The target is large ribosomal subunit protein uL29 from an uncultured Thermomicrobiales bacterium.

Target sequence: MNPADLRQMDDAALAEQLTQCHSRWRELRFDDAVGKLTNTSEIRKLRRTIAQVHTILTERRMAAAVAAGETLPRRRREARHAPVHQPRRKRVGSGRT

Starting antibody Fv, numbered sequentially along each chain: VH: QVQLQQSRAELARPGASVKMSCKASGYTDPRVMDQWVKQRPGQALEWIGYIVIDYDYPKNNQKFKDKATLTADKSSSTAYMQLSSLTSDDSAVYYCARETYALDYWGQGTTLTVSS VL: DIVLTQSPAILSVTPGDSVSLSCRASQSIFYDLHWYQQRSHESPRLLITYTSLLASGIPSRFSGNGSGTDFTLNINSVETEDFGMYFCQQGDSNPYTFGGGTKLEIK

Here is the predicted structure of the unmutated complex.
Amino acid sequence: MNPADLRQMDDAALAEQLTQCHSRWRELRFDDAVGKLTNTSEIRKLRRTIAQVHTILTERRMAAAVAAGETLPRRRREARHAPVHQPRRKRVGSGRT
Amino acid sequence: QVQLQQSRAELARPGASVKMSCKASGYTDPRVMDQWVKQRPGQALEWIGYIVIDYDYPKNNQKFKDKATLTADKSSSTAYMQLSSLTSDDSAVYYCARETYALDYWGQGTTLTVSS
Amino acid sequence: DIVLTQSPAILSVTPGDSVSLSCRASQSIFYDLHWYQQRSHESPRLLITYTSLLASGIPSRFSGNGSGTDFTLNINSVETEDFGMYFCQQGDSNPYTFGGGTKLEIK
């Protein structure tokens, strides 16, 4: 899903996108735990989409705060892409390669 | 609706072992991880490990590697945790919890008291 | 191990107050941060998963935000049933870890 498509969604639809991404992420974690993981490019794509959704929601939260007359306590530091942290799953050490 | 029923409270002496159980009901998705969590009074929750019942694949917190043994019985949908070489530090409430997205479903807890 | 530091340790409020509870991770955990409530003599209950997703049956006065290392649980207009312990938990790396908790108590 590209960023333009995500920006057309309301907050409820974005929350549903997060739920779908995390459901798929959970499936991939389960597959890794049982030695069946085969699609690492999907992991990167999921994490990118998750970060993009959170960026949009944060932008909307900050915009609502400004419209309500609040002083922004800190601007969001998120770049175009949040850092990605994988569990220390030893898949690399499992002899997969 | 998922329910996790844990075994009754245990009283044990130092050096003994106990085995507690967590029976799941009302659930049909086999792709879940059953987690074990320790809670001592006034302390943070500690993750012990999980098991995938259908695969009998345990994963332990390294801290509990020699303390806790996680097993399962697929036919009864029951996860087990055996605690060995008990000390007073093992006195706690032990929860099983089922992870779908996070720890969504929790058992009622099993209290273990280790006393001389 | 990833350390989760919750603050404040104790938060004393009157029903109707709005509050924010903090959870800070010792390293980035992406969005893999979850919030639990534990009332006296009860099992923990999931409130928020993956930073901001409300668990089934949880009132909308609960919300979460944050990313990376800094996360917040918000309770708008605290109700009497909200008093108890609140824990954060990370699922980003093994071992999964919990924060030390924030006790929400009546002033």

Every structure here is a prediction, and every statement about binding is inferred from those structures, with nothing measured.

The first variant combines heavy-chain V32D with light-chain S28Q. V32, in CDR-H1, grazes target R26 and F30, while S28, in CDR-L1, has no lasting contact. Carrying V32D/S28Q, the binder is probably much weaker than the running best, here the starting design. Neither new residue engages the target, and the binder settles differently, losing contact with target S23 and I50. A carboxylate may be unwelcome so near the target's phenyl ring, but the effects of the two substitutions cannot be separated.

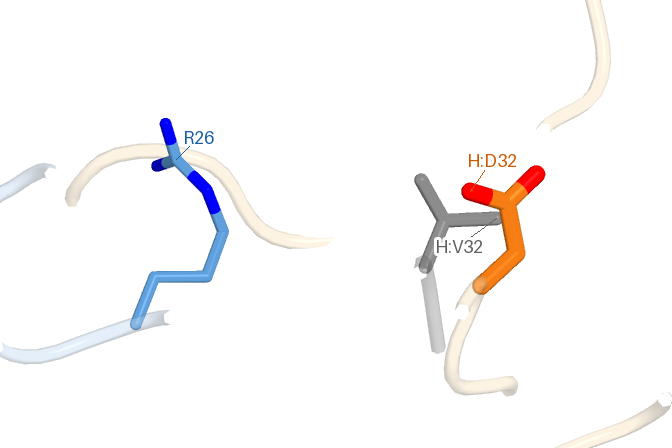
Heavy-chain V32D near target R26, with the old side chain in gray, the new one in orange and target residues in blue. The close-ups each come from a single predicted structure, whose polar contacts are dashed; the discussion ignores those that don't recur across predictions.

Light-chain Y31I alters a CDR-L1 tyrosine that lies against the helical target residues I50, A51 and H54. The sequence containing Y31I is predicted to bind more loosely. Isoleucine still reaches I50 and H54 but gives up A51, and the binder moves. Since the side chain remains hydrophobic, the inference is that this patch also needs the reach and flat face of a ring.

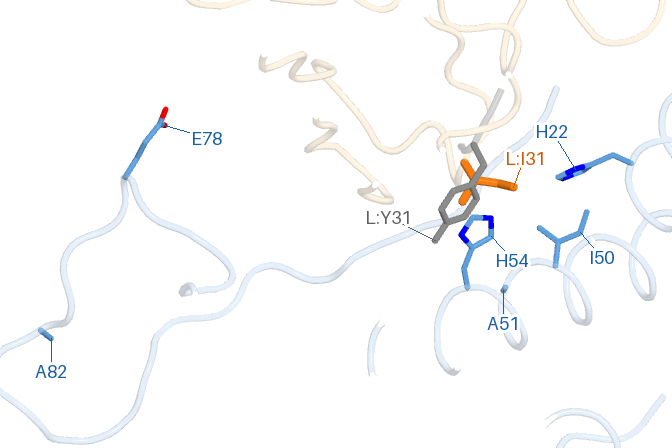
Light-chain Y31I with target H22, I50, A51 and H54.

Light-chain D92E lengthens a CDR-L3 aspartate that only brushes target R47. The predicted consequence is that binding improves. Glutamate forms a salt bridge with R47, and light-chain F30 and Y50 gain contact with target A51 and W25, respectively. The charge is unchanged, so the extra methylene probably just brings the carboxylate within range of the arginine. D92E is carried forward in the running best.

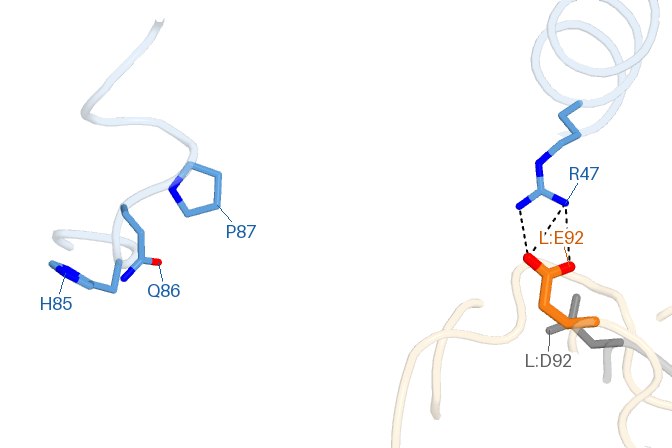
Light-chain D92E with target R47, H85, Q86 and P87.

Light-chain F30W/Y31D changes adjacent rings, F30 resting on target R47, I50 and A51, and Y31 on I50, A51 and H54. This variant's affinity probably sinks below the running best. Tryptophan keeps R47 and A51 but misses I50. Aspartate hydrogen-bonds to target H22 and H54 and still touches I50, but leaves A51. The new polar bonds apparently do not repay the lost packing and the cost of stripping water from a carboxylate.

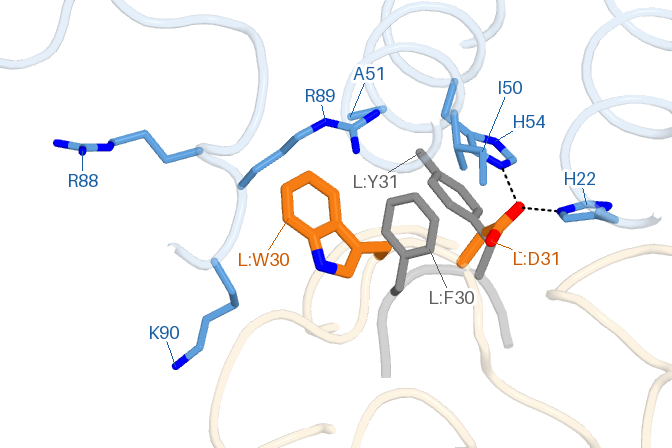
Light-chain F30W/Y31D with target H22, I50, A51 and H54.

Light-chain Y31N/Y50N replaces the tyrosine over target I50, A51 and H54 and the CDR-L2 tyrosine beside target H22 and W25. In this variant, the modelled interaction is greatly weakened. Both asparagines only skim the surface, and light-chain F30 also loses I50 and A51. Small amides probably cannot fill the space the rings occupied, and the neighbouring packing suffers with them.

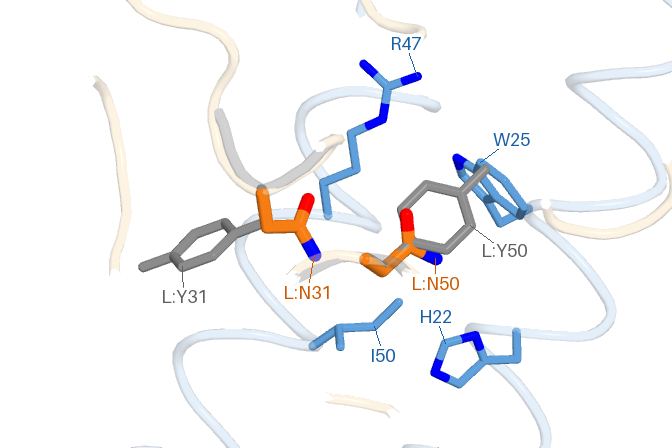
Light-chain Y31N/Y50N with target H22, W25, R47 and I50, the old binder superimposed on the new pose.

Heavy-chain Y55L is paired with light-chain Y31R. Y55, in CDR-H2, covers target F30 and V34, while Y31 covers target I50, A51 and H54. With Y55L/Y31R, the binder is expected to bind far less tightly. No reliable arrangement of the complex emerges, so the new contacts cannot be described. Removing a ring from each of two separate patches may leave too little to hold the binder in place.

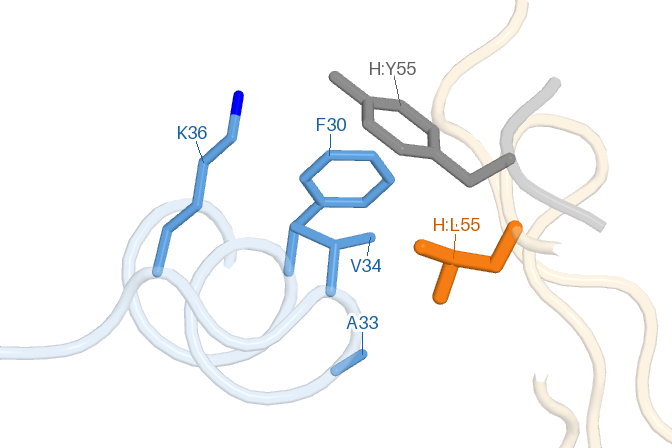
Heavy-chain Y55L with target F30, A33, V34 and K36, the variant superimposed on the earlier design's pose.

Light-chain Y31S/D32I changes the same Y31, on target I50, A51 and H54, and an aspartate at the edge of target W25. Carrying Y31S/D32I, the binder is probably weaker than the running best. Isoleucine does lie against W25, but serine retains only H54. The binder shifts, and light-chain F30 leaves target I50. As with the other replacements of Y31, the missing ring is a plausible cause, and the contact with W25 does not appear to make up for it.

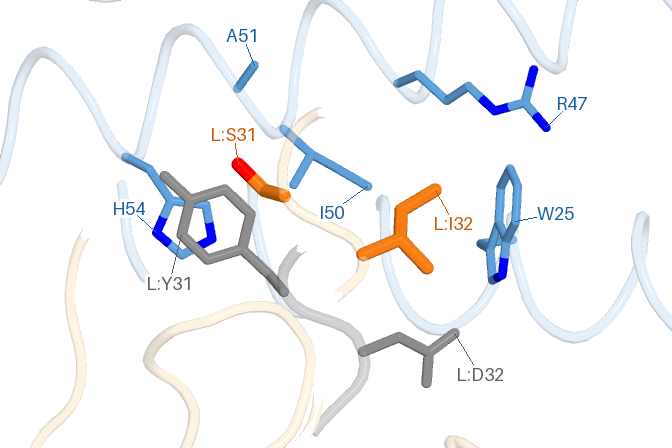
Light-chain Y31S/D32I with target W25, R47, I50, A51 and H54.

Heavy-chain M33A comes with light-chain D32T. M33, in CDR-H1, lightly touches target R29, F30 and A33, and D32 lightly touches target W25. The sequence containing M33A/D32T is predicted to bind with about the same tightness. The binder repositions so that alanine and heavy-chain Y50 meet target F30, while threonine stays clear of the target. Gains and losses elsewhere seem to balance, suggesting that neither original side chain contributes much. The running best is unchanged.

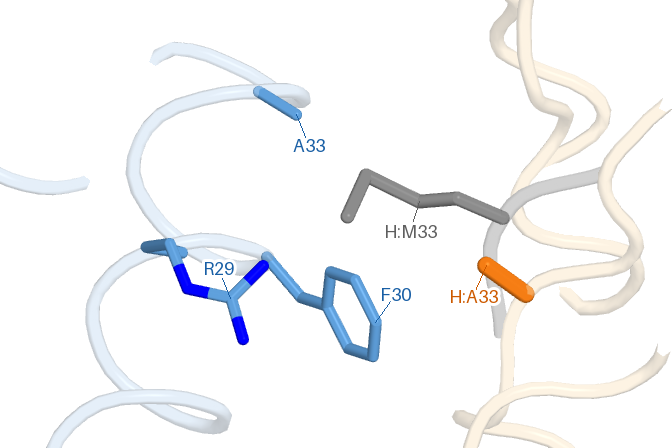
Heavy-chain M33A with target R29, F30 and A33.

Heavy-chain T100V/Y101M lies in CDR-H3. T100 touches target R26 and hydrogen-bonds to it through the backbone, and Y101 rests on target H22 and S23. Here the prediction is that binding improves. Valine keeps the backbone bond, which needs no side-chain hydroxyl, and methionine touches S23. Heavy-chain E99 trades its salt bridge with target R29 for one with R26, and light-chain F30 moves from target A51 to W25. The loop may sit more comfortably against the helix, although the contacts do not clearly explain the gain. Both substitutions join D92E in the running best.

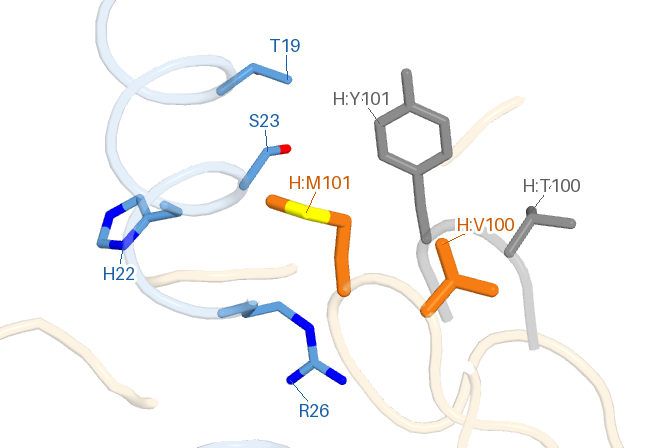
Heavy-chain T100V/Y101M with target T19, H22, S23 and R26.

Heavy-chain Y55N and light-chain F30G replace the rings lying on target F30 and V34 and on target W25, R47 and I50, respectively. The Y55N/F30G variant's affinity probably sinks far below the running best. Asparagine only grazes V34, and glycine has no side chain to offer. The lost nonpolar surface is the likely cause, though its division between the two sites is unknown.

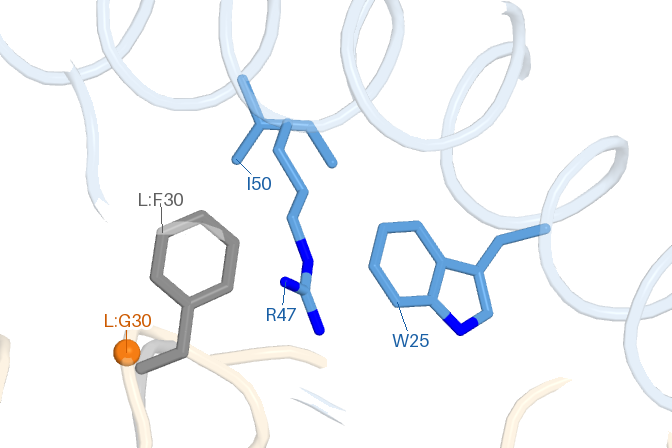
Light-chain F30G with target W25, R47 and I50.

Light-chain S93R/N94L alters two CDR-L3 residues that have no persistent contact with the target. In this variant, the predicted interaction is about preserved. Neither arginine nor leucine finds a steady partner, although heavy-chain Y57 gains contact with target A33. These side chains probably remain largely exposed, where added charge or bulk matters little. The pair is not retained.

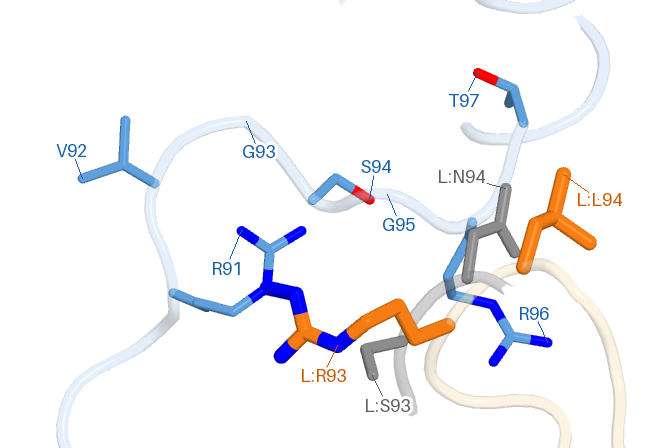
Light-chain S93R/N94L near the target stretch from R91 to T97.

The next variant changes Y50 in both chains, to leucine in the heavy chain and phenylalanine in the light chain. The heavy-chain tyrosine makes no regular contact, and the light-chain one lies against target H22. With Y50L/Y50F, the binder is expected to bind less tightly. Leucine stays off the target, while phenylalanine meets H22, W25 and R26. The binder shifts, however, and heavy-chain V100 loses its backbone bond to target R26. The light-chain hydroxyl, which bonds to target R29 in the starting design, may help set the orientation, or the heavy-chain ring may support the binder's own loops.

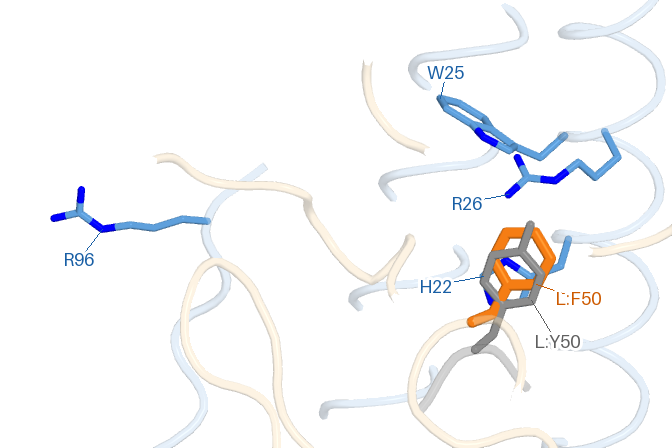
Light-chain Y50F with target H22, W25, R26 and R96.

Light-chain F30M replaces only the ring that spans target W25, R47 and I50. Carrying F30M, the binder is probably much weaker than the running best. Methionine holds only R47, and the binder is displaced. This single substitution shows that a hydrophobic side chain of similar size is not enough. Taken with the tryptophan and glycine variants, it suggests that the particular shape of a phenyl ring suits this site between helices.

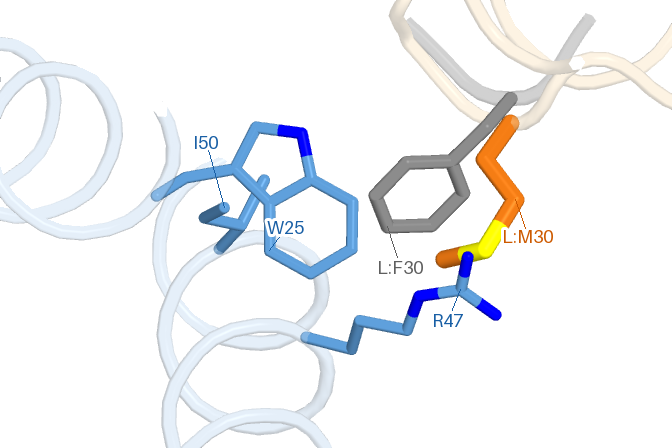
Light-chain F30M with target W25, R47 and I50.

Heavy-chain R31A is combined with light-chain N94Q. R31, in CDR-H1, lies along target E27 and F30, while N94 has no stable contact. The sequence containing R31A/N94Q is predicted to bind more loosely. Alanine keeps target F30 but cannot reach E27, glutamine remains unengaged, and the binder changes position. Because light-chain position 94 accepted leucine earlier, losing the long, positive side chain beside an acidic residue is the likelier cause, though it is not tested alone.

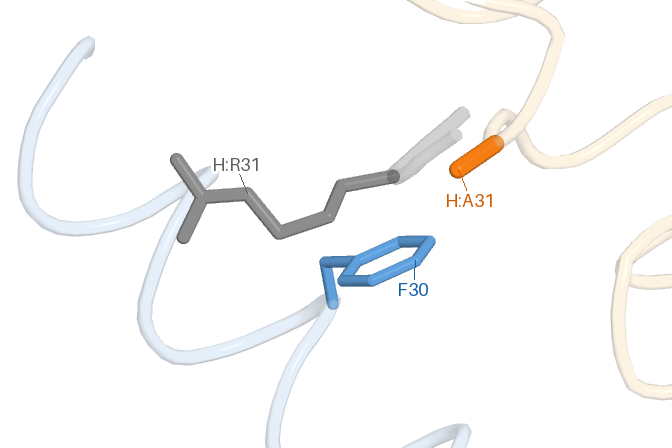
Heavy-chain R31A with target F30, the old binder superimposed on the new pose.

Light-chain S28E/Y96M changes a CDR-L1 serine and a CDR-L3 tyrosine, neither in steady contact with the target in the running best. The predicted consequence is that binding worsens sharply. The new side chains make no lasting contact either, yet the binder moves and light-chain F30 loses target W25 and I50. Direct contacts do not explain the loss. Y96, which hydrogen-bonds to target R29 in the starting design, may brace the binding site. S28 may also matter to its loop, since both variants that replace it fare poorly.

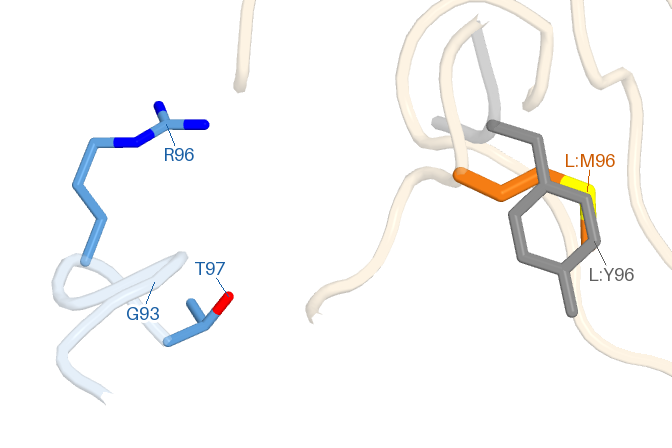
Light-chain Y96M with target G93, R96 and T97.

Light-chain Y31E/G91A replaces the tyrosine now on target I50 and H54 and a CDR-L3 glycine just within reach of target R29. This variant's affinity probably falls far below the running best. The prediction yields no dependable placement for the binder. A charge facing the partly nonpolar patch could be responsible, in keeping with earlier changes at Y31, and the added methyl group could also crowd CDR-L3.

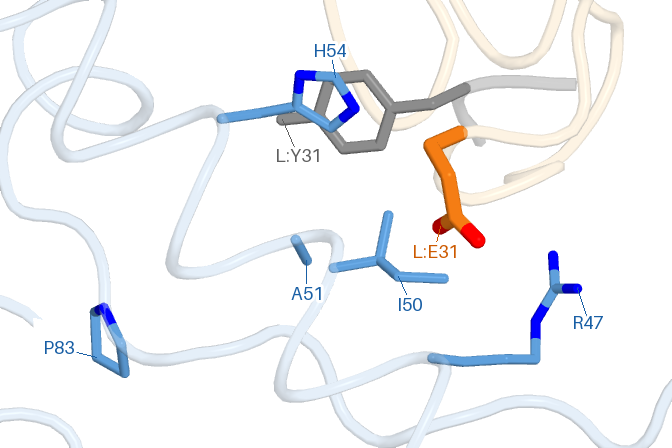
Light-chain Y31E with target R47, I50, A51, H54 and P83.

Heavy-chain V32H/M33F changes two CDR-H1 neighbours. V32 now has no consistent contact, and M33 only brushes target F30. In this variant, the modelled interaction is strengthened. Phenylalanine lies against target F30 and A33, and histidine lightly touches F30. A ring at position 33 plausibly covers surface that methionine and alanine leave underused, although histidine may share in the gain. Both substitutions pass into the running best.

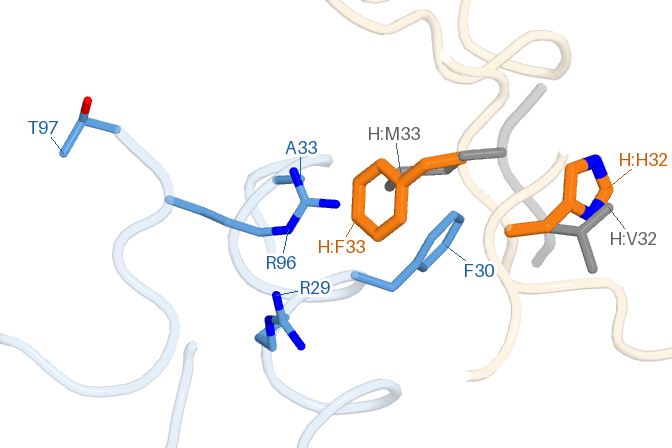
Heavy-chain V32H/M33F with target R29, F30, A33, R96 and T97.

Light-chain D32E/S52V alters an aspartate in faint contact with target R29 and S94 and a CDR-L2 serine on the fringe of target L18 and H54. With D32E/S52V, the binder is expected to bind about as tightly. Glutamate grazes target H22 and W25 without forming a salt bridge. Valine meets target H54, while light-chain Y31 exchanges target I50 for A51. The packing seems to be redistributed with no net benefit, and the pair is not kept.

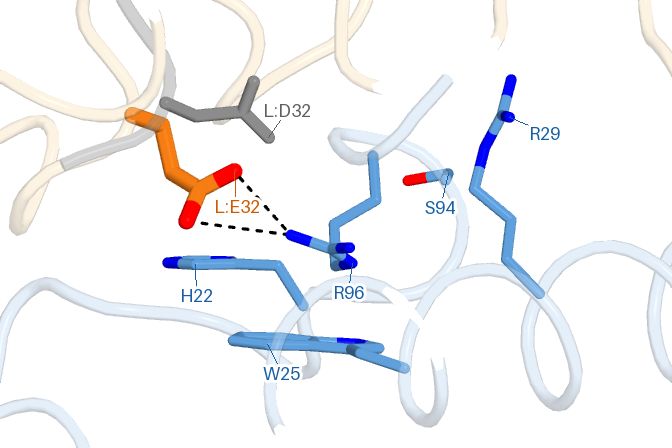
Light-chain D32E with target H22, W25, R29, S94 and R96.

The best design overall carries heavy-chain V32H/M33F/T100V/Y101M and light-chain D92E. It is predicted to bind far better than the starting design, through a confidently modelled interface.

Final sequence: VH: QVQLQQSRAELARPGASVKMSCKASGYTDPRHFDQWVKQRPGQALEWIGYIVIDYDYPKNNQKFKDKATLTADKSSSTAYMQLSSLTSDDSAVYYCAREVMALDYWGQGTTLTVSS VL: DIVLTQSPAILSVTPGDSVSLSCRASQSIFYDLHWYQQRSHESPRLLITYTSLLASGIPSRFSGNGSGTDFTLNINSVETEDFGMYFCQQGESNPYTFGGGTKLEIK

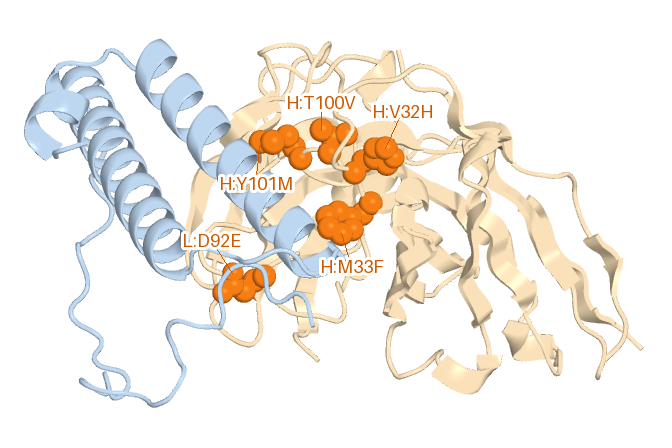
The final complex, with the target in pale blue, the binder in pale orange and side chains that differ from the start as orange spheres.

The predictions favor a binder that covers two helical patches with aromatic rings. One, formed by target W25, R47, I50 and H54, takes phenylalanine at light-chain 30 and tyrosine at light-chain 31, the positions with the clearest evidence. The other, formed by target F30, A33 and V34, takes heavy-chain F33 and Y55, supported by V52 and Y57. Between them, light-chain Y50 meets target H22 and R29, heavy-chain M101 meets H22 and S23, and the backbone of heavy-chain V100 bonds to R26.

Charges are favored where they reach a partner: light-chain E92 with target R47, heavy-chain R31 with target E27, and heavy-chain E99 with target R29 and R96. Light-chain Y96 bonds to those same arginines in the final model and is best kept. The backbone bonds from light-chain S93 and N94 to target S94 and G95 probably place little demand on the side chains.

The predictions disfavor replacing the CDR-L1 rings, even with other hydrophobic residues, and trading their packing for polar contacts. They also counsel caution with heavy-chain Y55, with an acid at heavy-chain 32, and with residues such as light-chain S28 that may shape a loop without touching the target.